# Mutating a nanobody against a tetratricopeptide repeat protein

The target is a tetratricopeptide repeat protein from Oscillatoriophycideae, and the sequence used here may be just one domain of it.

Target sequence: MAACNNAETLAPNDLNIKDSRGLVRALTGDNKGAIEDFQAFIQGTNNREAEERRQSWINDLENNQNPFTSEELDKLKKESESN

Its binding site is a helical surface that mixes hydrophobic and polar side chains. The binder is a 118-residue nanobody (VHH).

Starting sequence: QVKLEESGGGLVQAGGSLRLSCAASGRTSSILSMGWFRQTPGKERELVAAITLSTGDAHYADSVKGRFTISRDNAKSTVYLQMNSLKPEDTAVYYCAALLGGRLGFYWGPGTQVTVSS

Folding the sequences together gives this model.
């Protein structure tokens, strides 16, 4: 009878904070910091769709391209409203 | 869901100051960060400042560093943007935004106009 530790409350918040910070860093020109935060998110999540999306953002940032255009931000907003 | 309401916009002369407020209501416990975007007609939205609510860590666009300060009052679910040494280039609609946990949820307020006259 393993106590299923509810690390989800701590670990998901830590990953979500890195995800949020990665976005803010990208939007303020700190591409290197953004990449580090998105990589940390990828390492801690089990969601393949979420991993692939952050990897796509990382690829853009590595090529000095901004993945967070007004269009992408509007898409994120629509996803939040749908959920 | 989350609702955001901005206030504090208006008309100000160059060199002046304004303080924007954004109050969040609804499922505010899921908000990780809040911040301000601004937009002028025909241009992409620009993130001006953001703050992580749990830590108070703040980030700023280069164009506003040293002039703008973002702060939080977690008891009121409110963030503030103190805008000093305003320039005509700061003229824009300022939108409050909230980033939620999981899947990077975003919510926006309706925006408040800031106009800086020369």
């Amino acid at each position: 009878m393993a106590a299923c530790n509810n690390a989800e409350t701590l670990a998901p918040n830590d990953l979500n904070i890195k995800d949020s910070r990665g976005l803010v860093r990208a939007l303020t020109g700190d591409n290197k910091g953004a990449i580090e935060d998105f990589q940390a998110f990828i390492q801690g999540t089990n969601n393949r769709e979420a991993e692939e999306r952050r990897q796509s953002w990382i690829n853009d940032l590595e090529n000095n391209q901004n993945p967070f255009t007004s269009e992408e931000l509007d898409k994120l907003k629509k996803e939040s409203e749908s959920n | 869901q989350v609702k955001l309401e901005e206030s504090g916009g208006g008309l100000v002369q160059a060199g002046g100051s304004l303080r924007l407020s954004c109050a969040a209501s609804g499922r505010t416990s899921s908000i990780l960060s809040m911040g301000w975007f601004r937009q002028t007609p025909g241009k992409e939205r620009e993130l001006v400042a953001a703050i992580t609510l749990s830590t108070g860590d703040a980030h700023y666009a280069d164009s506003v560093k040293g002039r703008f300060t973002i702060s939080r009052d977690n008891a009121k679910s409110t963030v503030y943007l103190q805008m000093n040494s305003l320039k005509p280039e700061d003229t824009a609609v300022y939108y409050c935004a909230a980033l939620l946990g999981g899947r990077l949820g975003f919510y926006w307020g309706p925006g408040t106009q800031v106009t800086v006259s020369s």

At the start, the binder's CDR3 loop reaches from target Asn16 across Leu23 to Ser80, with further contacts from CDR1, CDR2 and the framework. Numbering is sequential along each chain, with no antibody scheme. Every structure and outcome here comes from computational prediction, and none has been measured in an assay.

## Trial 1: Leu32→Asp

In CDR1, Leu32 rests against target Asn16. Is aspartate an upgrade over the starting design? No, it's predicted to be a sideways move.

Asp32 contacts target Asn16 and Ile17 and hydrogen-bonds to Ser20, while the CDR3 backbone gains hydrogen bonds too. These may only repay the cost of stripping water from polar groups. Leucine stays.

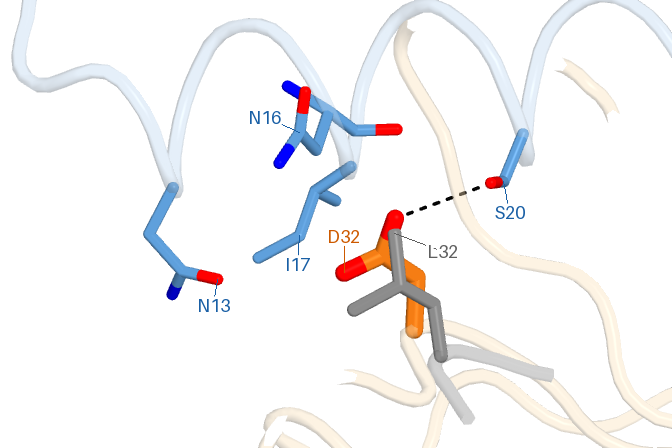
Leu32→Asp, with the old side chain in gray, the new one in orange, and target Asn13, Asn16, Ile17 and Ser20 in blue. Here and below, any dashes link polar atoms that lie close in one sampled model; a bond that most other predictions lack is treated as absent in the text.

## Trial 2: Leu53→Ile

Leu53 in CDR2 has no consistent contact with the target. Does isoleucine leave affinity intact? Yes, predicted affinity is intact.

Ile53 makes no lasting contact either, which probably explains why moving the side chain's branch matters so little. The mutation is not kept.

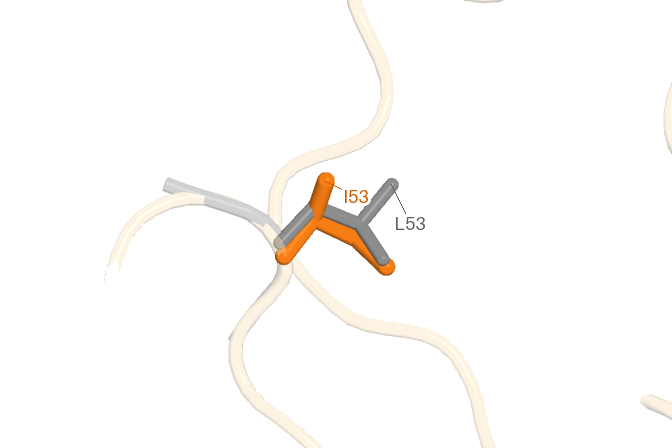
Leu53→Ile, with no target residue near enough to draw.

## Trial 3: Thr52→Glu

Neighbouring Thr52 also lacks a regular partner on the target. What does glutamate do to the interaction? It greatly tightens the modelled interaction, giving a new running best.

Glu52 reaches target Arg21 and lies against it. Its extra length and opposite charge plausibly suit the arginine, although no salt bridge is seen.

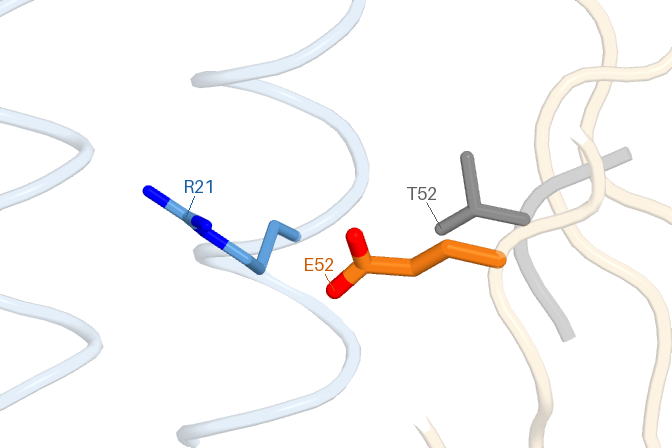
Thr52→Glu beside target Arg21.

## Trial 4: Gly102→His

Gly102 in CDR3 grazes target Asn16. Would histidine help or hurt? It is predicted to hurt, so glycine stays.

His102 makes the same faint contact, so the contacts don't explain the loss. The loop may need glycine's small size or flexibility.

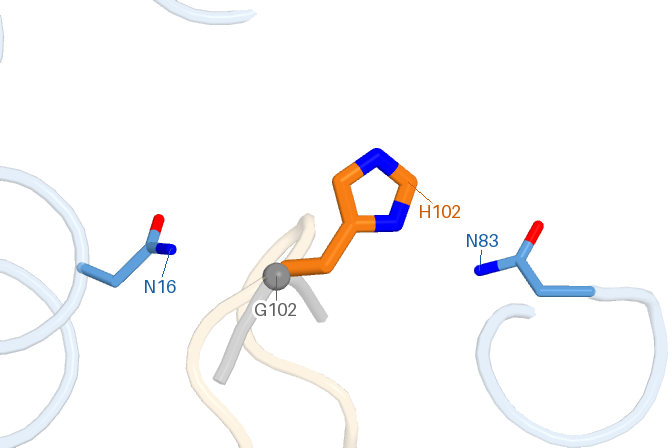
Gly102→His with target Asn16 and Asn83.

## Trial 5: Leu32→Tyr, His59→Arg, Leu99→Trp and Arg103→Lys

Leu32 now touches target Asn16, Ile17 and Ser20, and His59 in CDR2 meets target Val24 and Thr28. In CDR3, Leu99 sits on target Ser20 and Leu23, and Arg103 on target Ser80. How is binding affected by changing all four? Negatively, in the prediction, and the set is dropped.

Tyr32 and Trp99 keep the old partners, with Trp99 adding target Val24, while Lys103 leaves target Ser80. Arg59 hydrogen-bonds to target Thr28 but sits near target Arg25, and the binder's Glu52 loses target Arg21. Repulsion between positive charges may contribute, though no mutation is isolated.

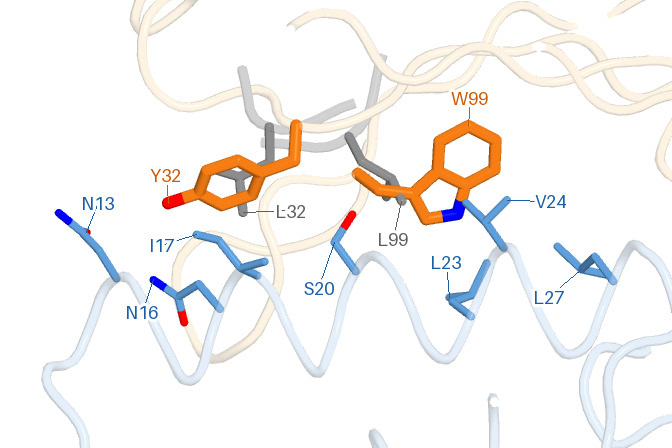
Leu32→Tyr and Leu99→Trp with target Asn13, Asn16, Ile17, Ser20, Leu23, Val24 and Leu27.

## Trial 6: Ser33→Thr

Ser33 in CDR1 hydrogen-bonds to target Ser20. Is threonine favourable or unfavourable for binding? It is computed to be favourable, and joins the running best.

Thr33 only brushes target Ser20 and Val24, without the hydrogen bond, so the contacts don't account for the gain. Its branched side chain might steady the local backbone.

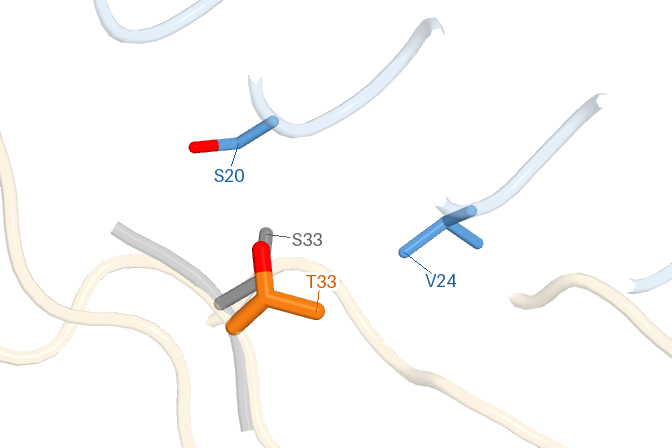
Ser33→Thr with target Ser20 and Val24.

## Trial 7: Gly102→Pro

The backbone of Gly102 now hydrogen-bonds to target Asn16. Is proline an upgrade over the running best? No, it's a predicted downgrade, and is discarded.

Pro102 loses that bond. Along the loop, Arg103 lets go of target Ser80 and Leu104 of target Leu76, despite gains elsewhere. Proline is rigid and lacks a backbone NH, but the histidine result suggests a broader preference for glycine's freedom.

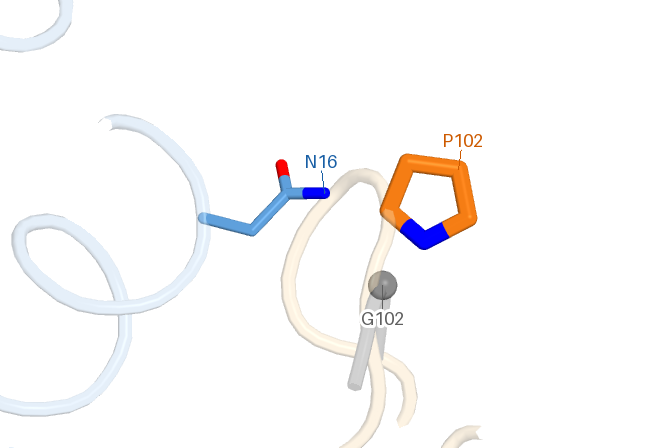
Gly102→Pro beside target Asn16.

## Trial 8: Leu99→Tyr, Gly102→Asn, Leu104→Val and Gly105→Asp

All four sit in CDR3. Leu99 contacts target Ser20 and Leu23, and Gly102 bonds to target Asn16. Leu104 nestles among target Asp19, Leu23, Trp57 and Leu76, while Gly105 skims target Leu76, Lys77 and Ser80. Does this set leave affinity intact? No, predicted affinity drops sharply, and none of it is kept.

The binder shifts position. Tyr99 hydrogen-bonds to target Asp19 and Arg54, and the Asn102 backbone to target Arg54. Val104 meets target Arg53, Trp57 and Leu76 but not Asp19 or Leu23, and Asp105 hardly engages. The new polar bonds apparently cannot replace the original fit.

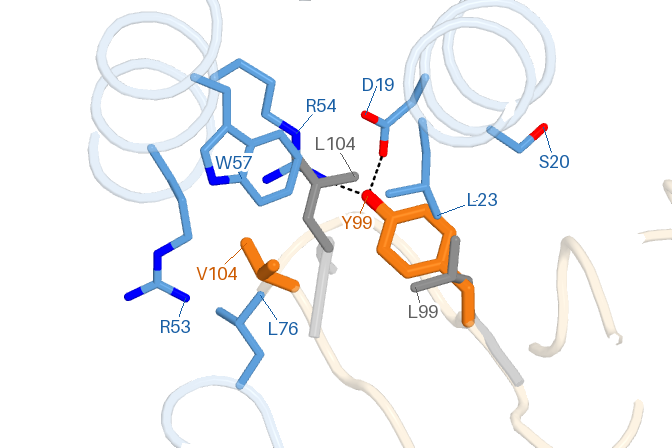
Leu104→Val and Leu99→Tyr, with the old binder overlaid on the new pose, near target Asp19, Ser20, Leu23, Arg53, Arg54, Trp57 and Leu76.

## Trial 9: Leu32→Asp, Thr55→Asp, Gly101→Ile and Arg103→Gln

Leu32 lies against target Asn16 and Ile17, and Thr55 in CDR2 has no stable contact. In CDR3, Gly101 grazes target Asn16, and Arg103 hydrogen-bonds to the backbone of target Ser80. What do these mutations do to the interaction? They tighten it in the model, and all four are carried forward.

Ile101 settles against target Asn13 and Asn16, and Asp32 hydrogen-bonds to target Ser20. Gln103 touches target Ser80 without the old bond, and Asp55 remains unengaged. The added packing at 101 is a plausible contributor, but the credit belongs to the group.

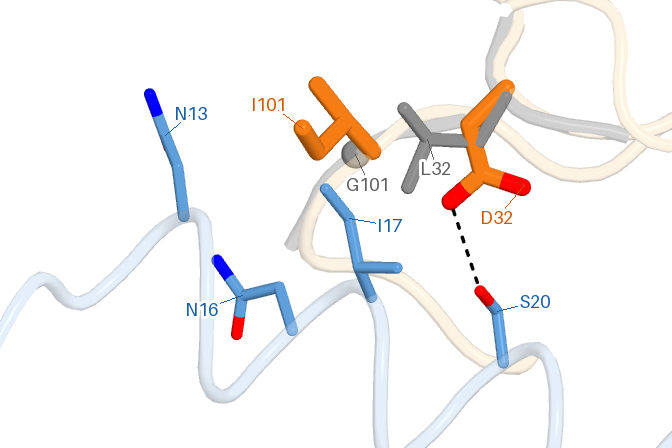
Leu32→Asp and Gly101→Ile with target Asn13, Asn16, Ile17 and Ser20.

## Trial 10: Ala50→Leu

Ala50 in CDR2 sits against target Val24. Would leucine help or hurt? Neither, really, according to the prediction, so alanine stays.

Leu50 only skims target Val24 and Thr28. The binder's Phe37 gains target Leu27 while its Glu52 loses target Arg21, among other exchanges. The extra bulk seems to redistribute contacts without net benefit.

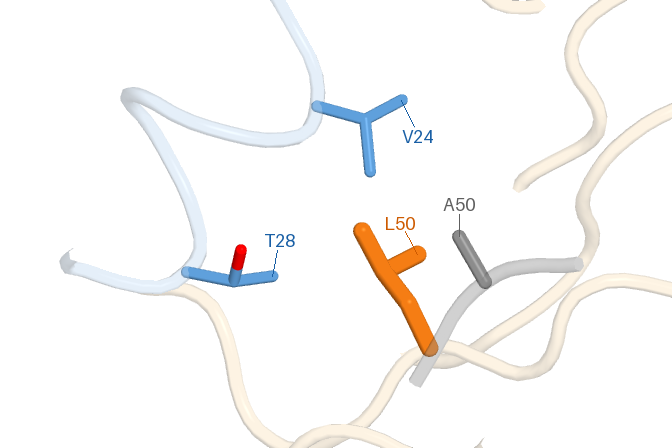
Ala50→Leu with target Val24 and Thr28.

## Trial 11: Asp32→Ile

Asp32 hydrogen-bonds to target Ser20. How is predicted binding affected by isoleucine? It isn't, really, and aspartate remains.

Ile32 gives up the bond and lightly touches target Asn16, Ile17 and Ser20. Together with trial 1, this suggests a tolerant position whose hydrogen bond adds little.

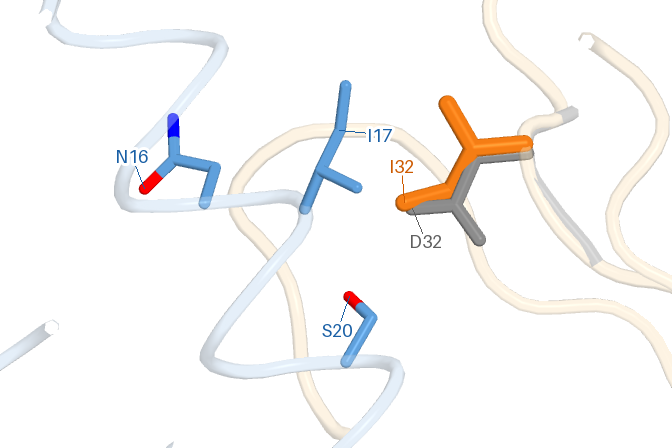
Asp32→Ile with target Asn16, Ile17 and Ser20.

## Trial 12: Tyr107→Phe

Tyr107 in CDR3 leans on target Lys77. Is removing its hydroxyl favourable or unfavourable? Neither; it looks neutral in the model, and tyrosine is retained.

Phe107 has no persistent contact, and the binder's Ile101 loses target Asn13. Both interactions appear dispensable.

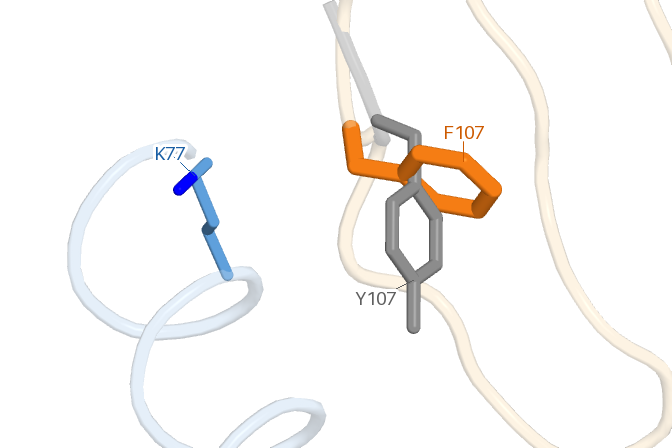
Tyr107→Phe beside target Lys77.

## Trial 13: His59→Val, Leu104→Phe, Gly105→Leu and Tyr107→Gln

His59 touches target Arg21 and Val24, and Leu104 contacts target Asp19, Ser20, Leu23, Trp57 and Leu76. The Gly105 backbone hydrogen-bonds to target Ser80, and Tyr107 meets target Lys77. Is this set an upgrade over the running best? No, it's a large predicted downgrade, and is set aside.

The binder moves, and Phe104 leaves the hydrophobic patch for target Ser80 and Asn83. Val59 keeps only target Val24, while Leu105 grazes target Ser80 and Gln107 hydrogen-bonds to it. Added bulk at 104 and 105 may unseat CDR3, though the effects can't be separated.

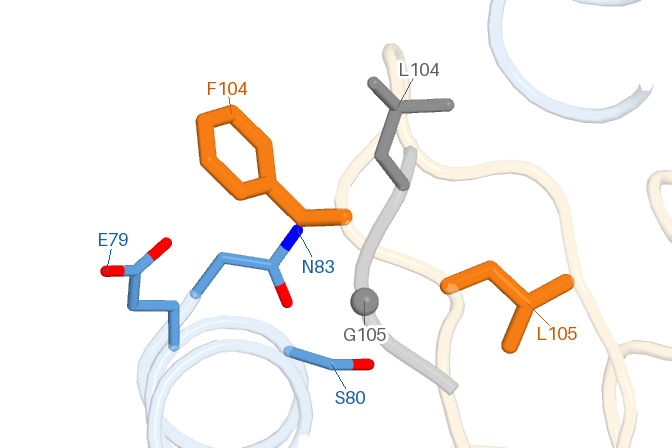
Leu104→Phe and Gly105→Leu, with the old binder overlaid on the new pose, near target Glu79, Ser80 and Asn83.

## Trial 14: Leu99→Gln

Leu99 rests on target Ser20 and Leu23. Does glutamine leave affinity intact? No, computed affinity drops, so leucine stays.

Gln99 makes only glancing contact with target Ser20, Leu23 and Val24. A polar amide is probably a poorer match for this largely hydrophobic spot.

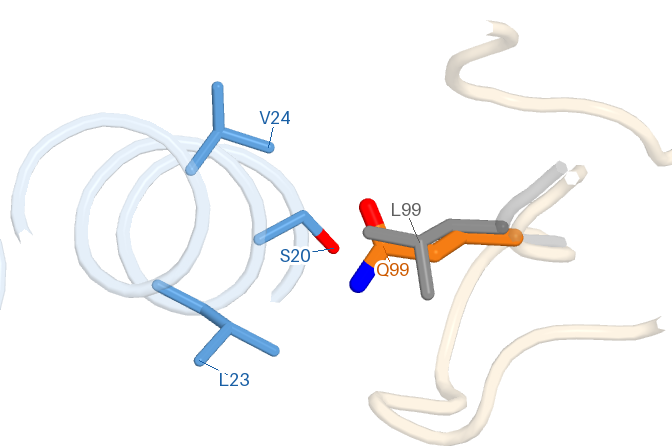
Leu99→Gln with target Ser20, Leu23 and Val24.

## Trial 15: Asp32→Ala, Gly102→Lys, Leu104→Arg and Gly105→Ala

Asp32 bonds to target Ser20, and Gly102 brushes target Asn16. Leu104 covers the patch around target Trp57, and Gly105 bonds to target Ser80. What do these mutations do to the interaction? They loosen the predicted interaction greatly, and the running best stands.

Ala32 disengages, Lys102 still just brushes target Asn16, and Ala105 trades the hydrogen bond for contact with target Leu76 and Lys77. Arg104 lies against target Asp19 and the like-charged Arg54. Lost hydrophobic packing and charge repulsion are likely contributors.

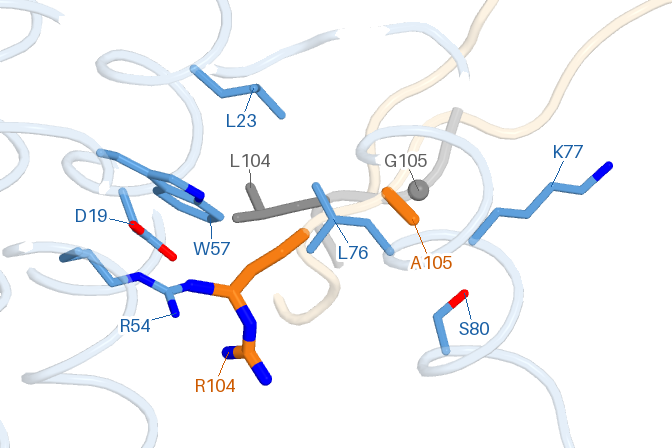
Leu104→Arg and Gly105→Ala with target Asp19, Leu23, Arg54, Trp57, Leu76, Lys77 and Ser80.

## Trial 16: Asp32→Glu, His59→Phe, Leu99→Asn and Gly105→Tyr

Asp32 and Gly105 hydrogen-bond to target Ser20 and Ser80, respectively. His59 touches target Arg21 and Val24, and Leu99 meets target Ser20 and Leu23. Would this combination help or hurt? It is predicted to hurt badly, and is not adopted.

The binder can no longer be placed reliably, so there are no new contacts to interpret. A polar residue at 99 and bulk at 105 are suspects, judging by earlier trials.

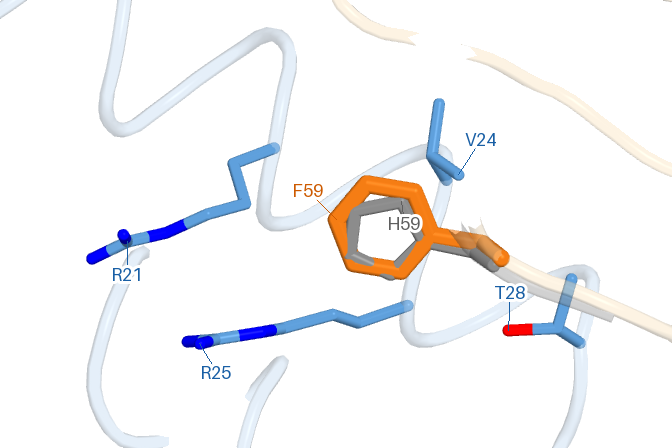
His59→Phe with target Arg21, Val24, Arg25 and Thr28.

## Trial 17: Gly105→Asn

Gly105 holds target Ser80 through a backbone hydrogen bond. How is binding affected by asparagine? Negatively, in the model, so glycine stays.

Asn105 hydrogen-bonds to target Ser80 and touches Lys77, but the binder's Ile101 loses target Asn13 and its Leu104 loses target Ser20. A side chain here may disturb how the loop sits.

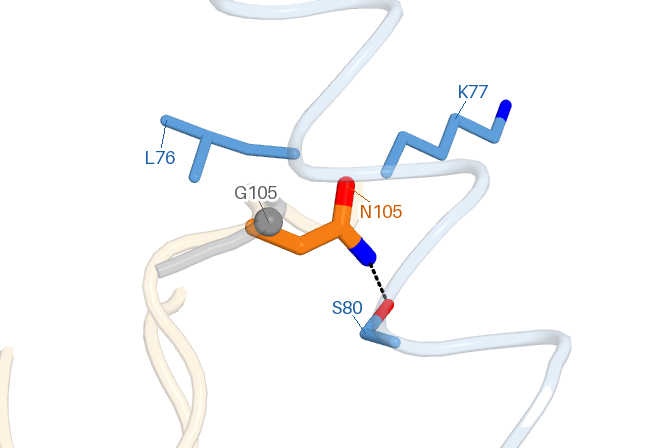
Gly105→Asn with target Leu76, Lys77 and Ser80.

## What this target wants from a binder

The overall best is the design from trial 9, carrying Leu32→Asp, Ser33→Thr, Thr52→Glu, Thr55→Asp, Gly101→Ile and Arg103→Gln. Its predicted binding is far better than the start's, and its interface is modelled with confidence.

Final sequence: QVKLEESGGGLVQAGGSLRLSCAASGRTSSIDTMGWFRQTPGKERELVAAIELSDGDAHYADSVKGRFTISRDNAKSTVYLQMNSLKPEDTAVYYCAALLIGQLGFYWGPGTQVTVSS

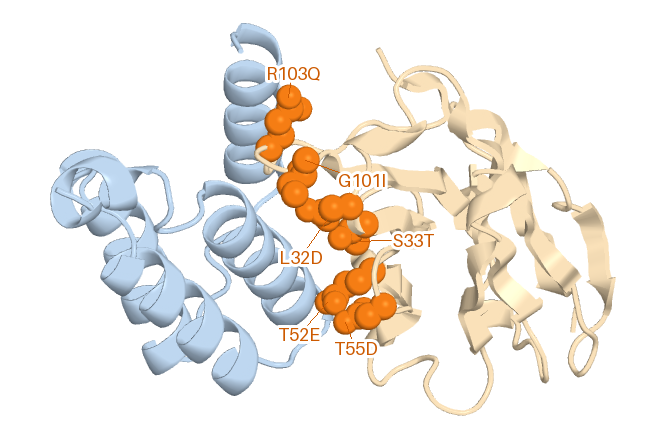
The final complex, with the target in pale blue, the binder in pale orange, and side chains that differ from the start as orange spheres.

The predictions favour a hydrophobic CDR3 core, with Leu99, Leu104 and Phe106 gathered around target Leu23, and Leu104 also reaching target Trp57 and Leu76. Of these, only Leu99 is tested alone. In the unmutated framework, Leu47 covers target Val24, Leu27 and Thr28, and Glu44 hydrogen-bonds to target Ser70.

Around that core, the clearest predicted gains come from glutamate at binder position 52, facing target Arg21, and threonine at 33. Isoleucine at 101 is favoured only as part of a group. Positions 32, 50, 53 and 107 tolerate the single mutations tried.

The predictions also favour keeping glycine at binder positions 102 and 105 and avoiding a polar amide at 99. Less certainly, since the evidence comes from combined mutations, they argue against replacing Leu104 or placing positive charge beside target Arg25 or Arg54.